# Fitting a minibinder to the strands of LptE

A phenylalanine sits on a strand of the LPS assembly lipoprotein LptE from Rhodospirillales, beside a patch of nonpolar side chains and several arginines. That surface is the target for a helical minibinder of 71 residues. All structures here are generated by computer, and the effects on binding are predicted from them, not measured.

The target sequence: MLLRLAPVLLLALAGCGWEPLYARPAPDPTSGGVSAKLATIAIDPIDPTTSLDPLTGNQRSPYDSRAAQLLQNHLRDGLNPYGPPSAAAYHLGIKLRDSLFRAAALGNGDSTRDDLLMVARYQLTNEKGDVVFQDEARVITSYDVLNEPFSDLQSHNDALQRAVEQLAEAIQTRLAVYLEK

The starting binder: DALRFFLEAAFDDEDIEELEEAFKEFFRLYREKYGASEEEFISYLIQAFMKAPSTEEFYRRMREALEELRQ

The predicted pose of the binder on its target:
């Protein structure tokens, strides 16, 4: 019985301990501690890096630049909801890579699935230009492919937004942990 | 090429051709032992990449797995 209760309790705690990004309190430069430090981060424009689309060979995916835009917007919403800091203590630089893969046919045979892999490598620089922190974040999301162009575009866009939200939250969490020091 | 696309996403370095050659050998041995398709191999790599705490650790584990297949 203890083992069965533990999985249920873990799911409940995960729900209580997990907050959507848009529900997180905005960093406030007038408060003390980590919140004030997060608010001093200026987000540099994200330079997109293109992966080749495995379905079309050497051609750029039409969704690559959207990923960078969406991530930039999510990070701005999370770190700078009141606009960029007037005197940035830190600059956040991000290199984003995404790739789309046809998932192995491990399902029950009725649908094809695509996996969207996103990797962000990021660094925090201080006012002197020194890199004081760097890390990477990795996210994968999946969606069903029905081979209907409108449905497939919507499913891809939904997966892209889910991946970007998870990636932005991972980055913000790591930055908060770093700045607690 | 799906393998190359994975390697370009997973590794942020300029030696993709050398990595691709090593991972093609890995796929060849993996397919020989398990009868796996390229898609199954890529899914294996993605899962291993997501489980590893860093890209360095992912690469180390994949080199270890390759050596075990060579035996």
């Amino acid at each position: 019985m203890l083992l069965r209760l533990a999985p249920v309790l873990l799911l409940a705690l995960a729900g209580c301990g997990w907050e959507p990004l848009y529900a997180r309190p905005a960093p406030d430069p007038t408060s003390g501690g980590v919140s004030a430090k997060l608010a001093t981060i200026a987000i540099d424009p994200i330079d997109p890096t293109t992966s080749l689309d495995p379905l079309t060979g050497n051609q750029r995916s039409p969704y690559d630049s959207r990923a960078a835009q969406l991530l930039q917007n999510h990070l701005r919403d999370g770190l700078n909801p009141y606009g960029p800091p007037s005197a940035a203590a830190y600059h956040l630089g991000i290199k984003l890579r995404d790739s789309l893969f046809r998932a192995a046919a491990l399902g029950n045979g009725d649908s094809t699935r695509d996996d969207l892999l996103m990797v962000a490598r990021y660094q925090l620089t201080n006012e002197k230009g020194d890199v004081v922190f760097q890390d990477e974040a990795r996210v994968i999301t999946s969606y069903d492919v029905l081979n209907e162009p409108f449905s497939d575009l919507q499913s891809h866009n939904d997966a892209l937004q889910r991946a970007v939200e998870q990636l932005a939250e991972a980055i913000q969490t790591r930055l908060a942990v770093y700045l607690e020091k | 090429d799906a393998l190359r696309f994975f390697l370009e996403a997973a590794f942020d370095d300029e030696d993709i051709e050398e990595l691709e050659e090593a991972f093609k050998e890995f796929f060849r041995l993996y397919r020989e032992k398990y009868g796996a398709s390229e898609e199954e191999f890529i899914s294996y790599l993605i899962q291993a990449f997501m489980k590893a705490p860093s890209t360095e650790e992912f690469y180390r584990r994949m080199r270890e797995a390759l050596e075990e297949l060579r035996q």

Each step makes one or more swaps in the reference, the best design so far. Target residues are always marked as LptE's or the target's; all others belong to the binder.

## Helices 1 and 3 against the sheet

A9 grazes the target, D12 forms salt bridges with LptE's K95 and R97, and F49 rests on LptE's L117, V119 and R138. With A9P+D12S+F49D, is binding tightened or loosened? Greatly loosened, by the look of the prediction. No reliable bound arrangement emerges. Proline in a helix, lost charge pairs and an acid on a nonpolar patch are all plausible causes.

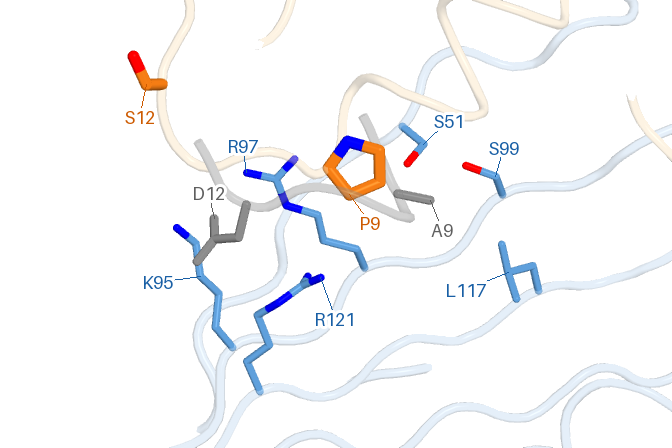
A9P and D12S overlaid on the earlier pose near LptE's K95, R97 and R121, with old side chains gray, new ones orange and target residues blue. These views use one predicted model apiece and draw its polar contacts as dashes; the text goes by what most predictions agree on, which may be fewer bonds.

D1, at the start of the chain, has no lasting contact with LptE. Is binding lost with D1S? No, it is predicted to be preserved. Serine finds no steady partner either, which probably explains the tie, and the reference keeps D1.

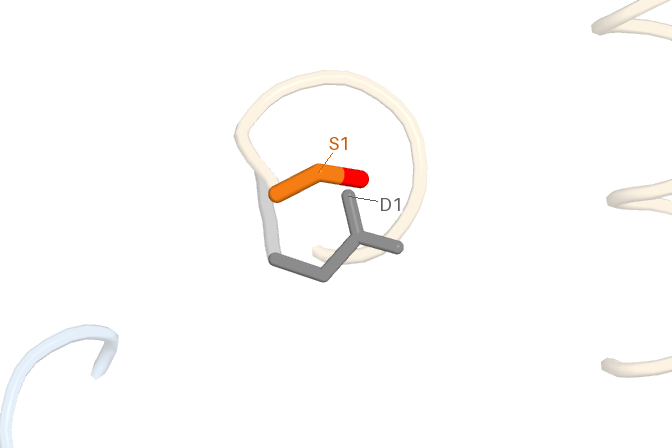
D1S, with no target residue near enough to draw.

In helix 3, E39 brushes LptE's R102 to A104, E40 has no steady contact, and I46 leans on LptE's F101. What is the net effect of E39A+E40W+I46E? A large loss in predicted binding. The binder cannot be placed with confidence. A charge beside the target's aromatic ring is a likely culprit, though it is not tested alone.

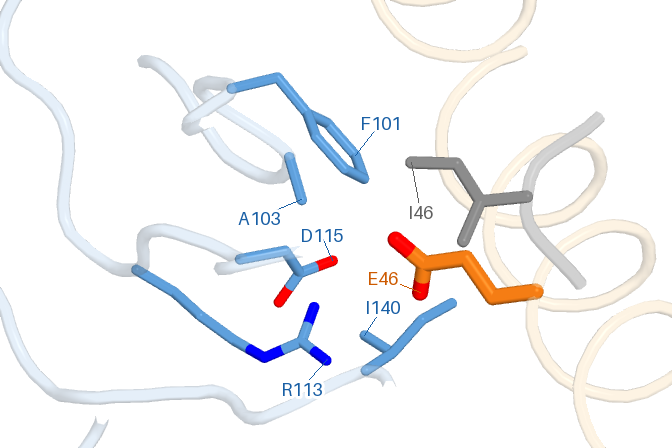
I46E near LptE's F101, D115 and I140.

A2 skims LptE's F101, I46 presses against it, and F49 covers the target's L117 and V119. Is A2S+I46L+F49M an upgrade or a downgrade? A steep predicted downgrade, with no dependable pose. Leucine and methionine are still nonpolar, so shape may matter here too, but the serine could share the blame.

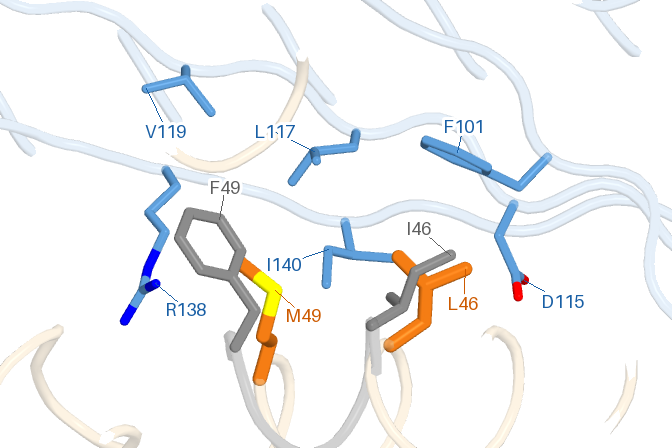
F49M and I46L among LptE's F101, L117, V119 and R138.

## Around the target's strand from K95 to F101

F5 is linked to LptE's S99 by a backbone hydrogen bond. Should we expect F5R to boost binding? Yes, a boost is predicted, and this variant becomes the reference. R5 hydrogen-bonds to the backbone of the target's L100 and lies against its F101. Arginine probably suits the spot because it combines a long stem for packing with a polar tip.

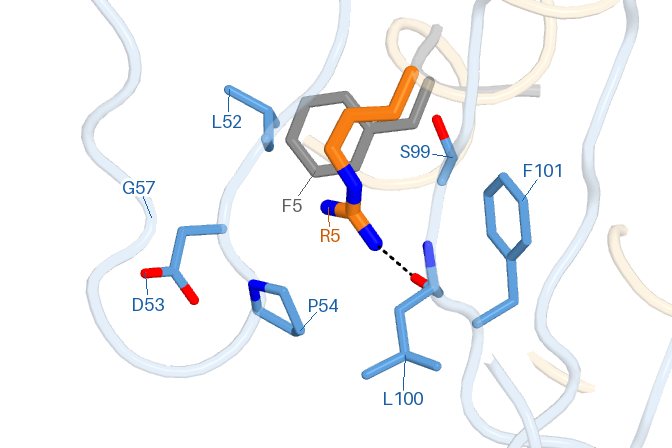
F5R beside LptE's S99, L100 and F101.

F6 and I42 both touch LptE's F101, with F6 also reaching its L117, while T55 hydrogen-bonds to its E136. Does F6M+I42Y+T55F give the target a stronger partner? No, a far weaker one is predicted. No trustworthy pose remains. Reshaping the cluster around the target's ring may be responsible, as may removing the threonine hydroxyl.

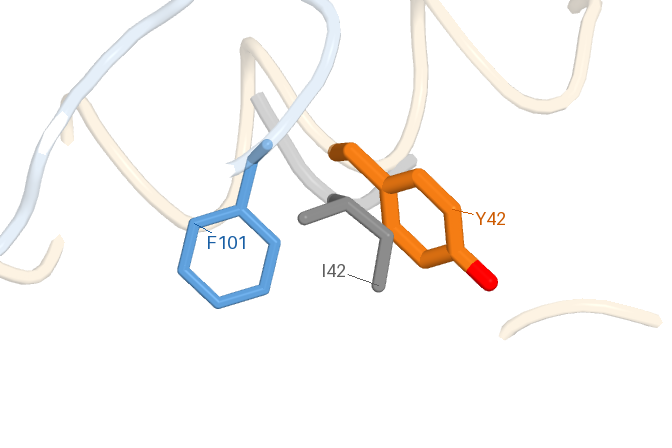
I42Y overlaid on the earlier pose beside LptE's F101.

A9 now has a backbone hydrogen bond to LptE's R121, while F26 and S37 have no steady target contact. Does A9V+F26L+S37T tighten or loosen binding? The prediction says it tightens, and all three swaps join R5 in the reference. V9 keeps the bond and nestles against the target's R97, D98, S99, L117 and V119. R5 gains a hydrogen bond to LptE's S99, and F11 a backbone one to its R97. Valine plausibly fills space that alanine leaves empty, though its share cannot be separated from the other swaps.

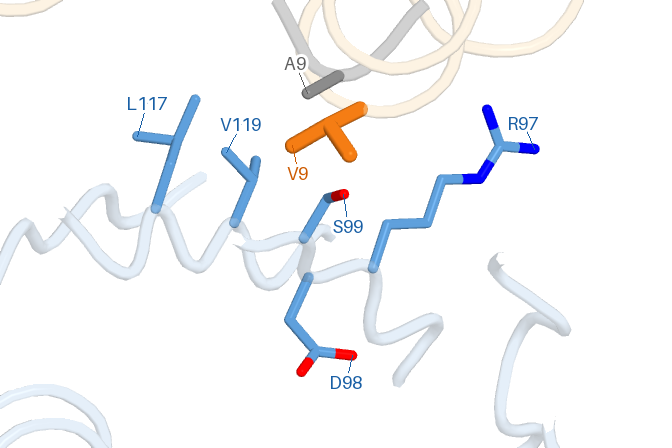
A9V among LptE's R97, D98, S99, L117 and V119.

D12, in the loop after helix 1, pairs with LptE's K95 and R97 and touches its R121. Is binding lost with D12P? Yes, predicted binding falls sharply. Proline touches the target's R97 and R121, but the salt bridges vanish, as do the backbone hydrogen bonds of V9, A10 and F11. A new bridge from D13 to LptE's R121 does not compensate. Aspartate seems to supply charge while allowing a favorable loop shape.

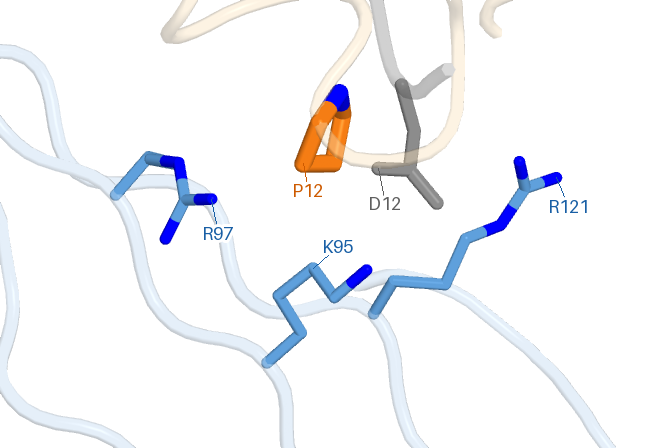
D12P with LptE's K95, R97 and R121.

R5 hydrogen-bonds to LptE's S99 and L100 and lies on its F101. What is the net effect of R5H? A loss in predicted binding. Histidine only grazes the target's S99 and F101, and E8 and F11 lose their backbone bonds to its R97, although E39 picks up its R102. Histidine is probably too short to do arginine's job.

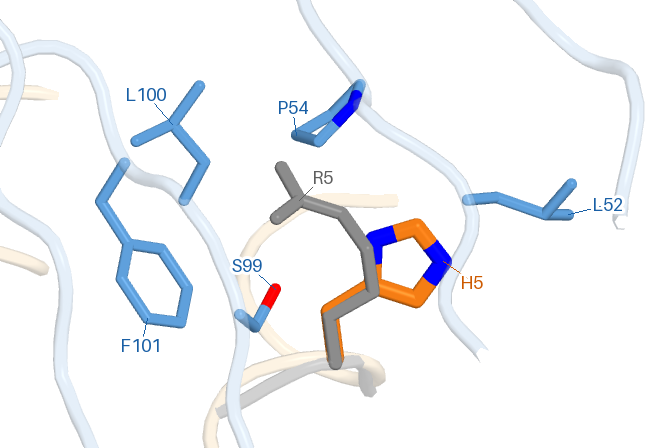
R5H near LptE's S99, L100 and F101.

## The target's strand from E136 to I140

T55, in helix 4, hydrogen-bonds to LptE's E136. Is T55P an upgrade or a downgrade? Neither; it is a predicted sideways move, and T55 stays. Proline touches the same glutamate without the bond. E39, E40 and S43 gain contacts around the target's R102 and A104, while F11 and D12 lose links to its R97, so gains and losses may cancel.

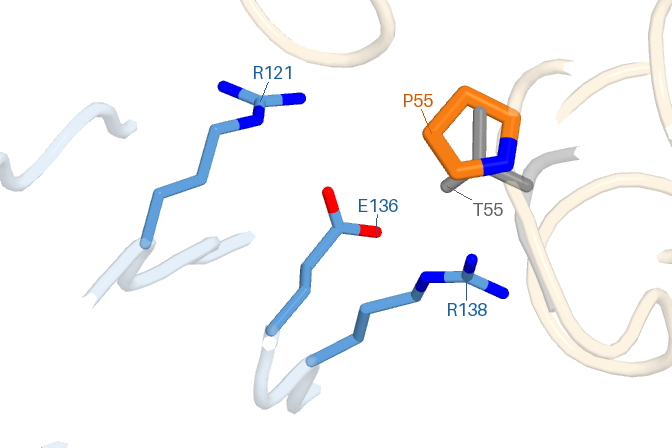
T55P beside LptE's R121, E136 and R138.

D13 hardly reaches LptE's R97, I46 meets its F101, and M50 lies along its R138, V139 and I140. Should we expect a boost from D13E+I46L+M50Y? No, expect a decline. E13 has no steady contact, L46 adds the target's L117 and I140, and Y50 keeps methionine's neighbors. F11 loses its backbone bond to LptE's R97, but that also happens with T55P, so the contacts offer no clear explanation.

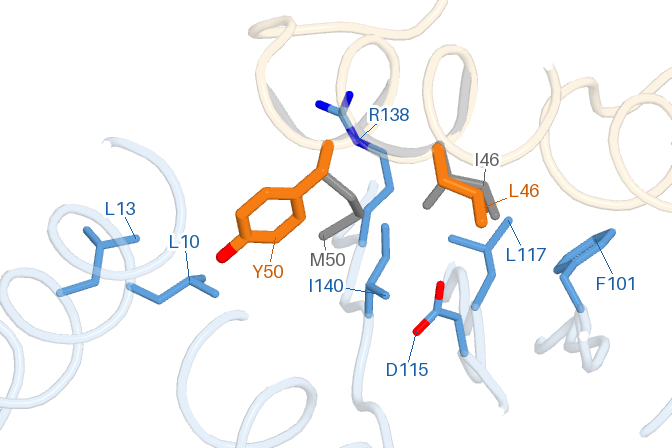
M50Y and I46L near LptE's F101, L117, R138 and I140, with the old binder overlaid on the new pose.

A2 lightly brushes LptE's F101, I46 sits against it, and F49 covers its L117, V119 and R138. Does A2I+I46L+F49Y make a stronger partner? No, an equivalent one by prediction, so the reference stands. Y49 retains phenylalanine's contacts and L46 again reaches further. I2 settles on the target's F101 as R5 comes off it. In this company, both leucine at 46 and another aromatic ring at 49 appear tolerable.

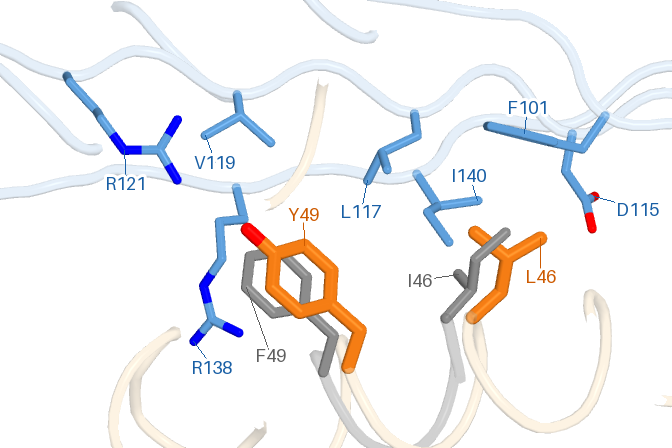
F49Y and I46L among LptE's F101, L117, V119, R138 and I140.

Besides covering that patch, F49 has a backbone hydrogen bond to LptE's R138. With F49N alone, is binding tightened or loosened? Drastically loosened, as modelled, and no convincing pose is found. Small, polar asparagine probably cannot cover the target's L117 and V119 as a ring does. That reading also fits the aspartate, methionine and tyrosine variants.

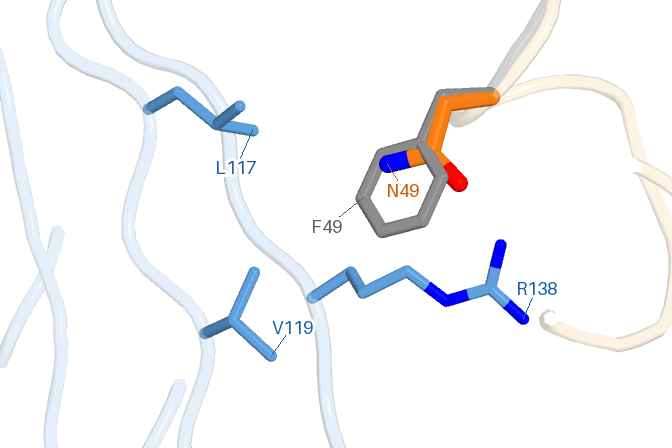
F49N overlaid on the earlier pose by LptE's L117, V119 and R138.

## Helix 1 and the binder's loops

V9 sits among LptE's R97 to S99, L117 and V119, F11 has a backbone bond to its R97, and I46 touches its F101. Is binding lost with V9L+F11W+I46V? Yes, computed binding drops steeply. Yet each new residue keeps the old partners, so the contacts do not explain the result. Crowding by leucine or tryptophan, or looser packing by valine, can only be guessed at.

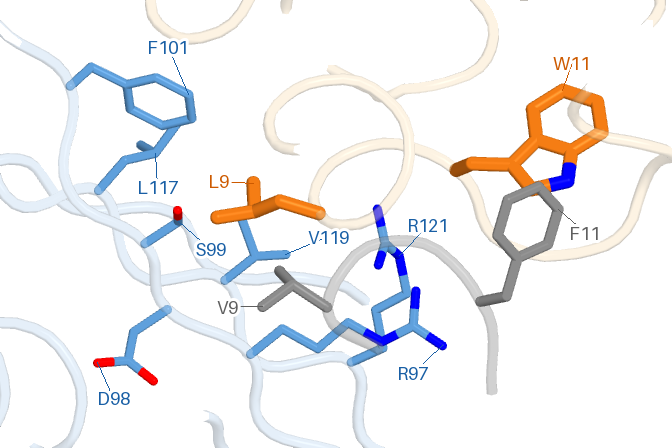
V9L and F11W near LptE's R97, S99, L117, V119 and R121.

R5 bonds to LptE's S99 and L100, F11 to its R97, and D12 to its K95 and R97. What is the net effect of R5N+F11H+D12E? A predicted net loss. H11 keeps the backbone bond, but N5 holds only the target's F101, and E12 touches its R121 without salt bridges. Reach and geometry may matter at 5 and 12, since glutamate preserves the charge but not the pairing.

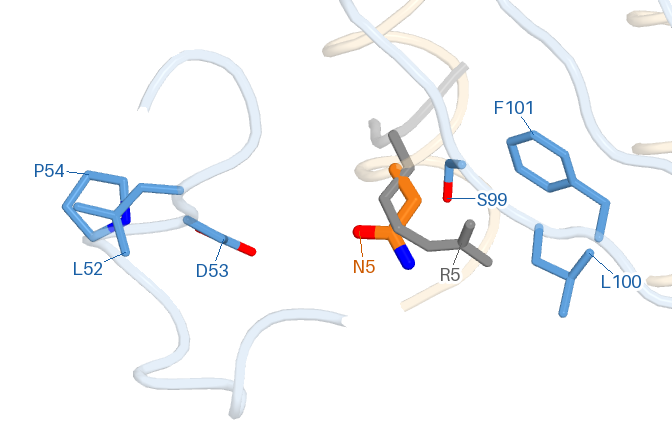
R5N beside LptE's S99, L100 and F101.

S54, in the loop before helix 4, makes only glancing contact with LptE's E136 and R138. Is S54N an upgrade or a downgrade? Neither, according to the prediction, and S54 stays. Asparagine remains just as peripheral, which probably explains the tie, despite a new salt bridge from D13 to the target's R97.

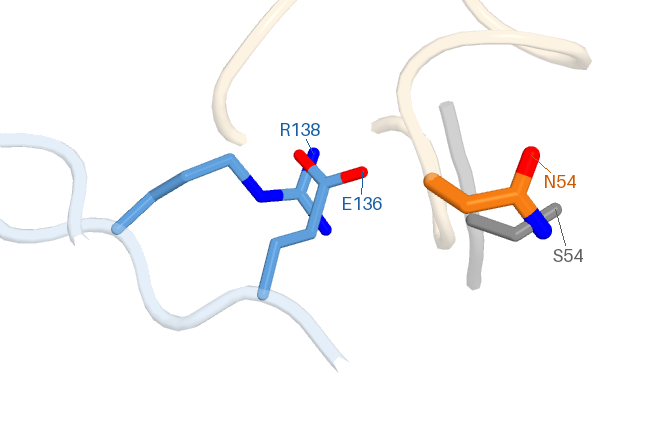
S54N near LptE's E136 and R138.

## The cluster around the target's F101

F6 rests on LptE's F101 and L117, while E39 skims its R102 and A105, and S43 its A103. Should we expect F6Y+E39N+S43P to boost binding? No, expect a severe decline. The variant has no reliable placement. A hydroxyl in a nonpolar contact could be costly, and so could proline within helix 3.

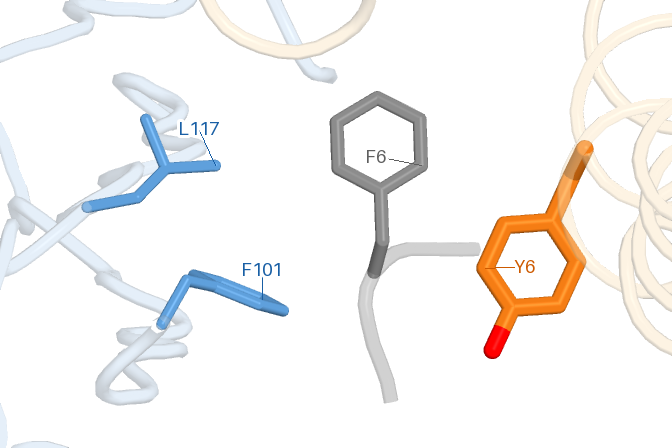
F6Y overlaid on the earlier pose beside LptE's F101 and L117.

F6 and I42 share LptE's F101, and S43 scarcely meets its A103. Does F6L+I42L+S43Y give the target a stronger partner? No, a much weaker one is predicted. Both leucines still touch the target's F101, but L6 misses its L117, Y43 finds no steady contact, and R5 slips off the ring. Every variant replacing F6 fares badly, which suggests it matters, though it is never swapped alone.

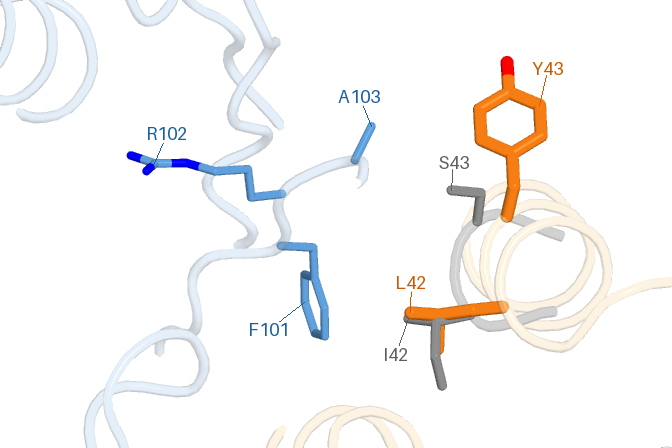
S43Y and I42L near LptE's F101, R102 and A103.

## The whole interface

The best design carries F5R+A9V+F26L+S37T. It is predicted to bind far better than the start, with a confidently modelled interface.

Its sequence: DALRRFLEVAFDDEDIEELEEAFKELFRLYREKYGATEEEFISYLIQAFMKAPSTEEFYRRMREALEELRQ

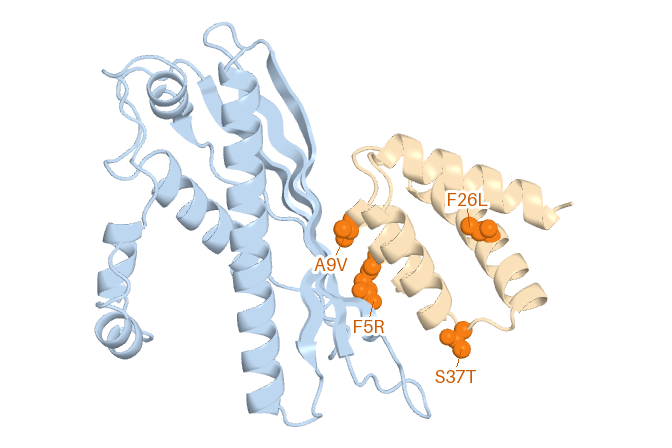
The final complex, with LptE pale blue, the binder pale orange and side chains that differ from the start as orange spheres.

The predictions favor a closely fitted nonpolar center. F6, I42 and I46 gather around LptE's F101, V9 and F49 cover its L117 and V119, and M50 lies along its R138 to I140. Position 49 appears to want an aromatic ring. The case for phenylalanine at 6, valine at 9 and isoleucine at 42 rests on combined swaps, as does that for isoleucine or leucine at 46.

Around that center, they favor arginine at 5 to reach the target's S99 and L100, and aspartate at 12 to pair with its K95 and R97. Backbone hydrogen bonds tie binder residues 8 to 11 to LptE's R97 and R121, and F49, A52 and P53 to its R138. Positions 1, 54 and 55 tolerate the swaps tried. The predictions argue against small polar or charged groups in the center, histidine at 5 and proline at 12, and they warn that even a set of conservative swaps in the center can be costly.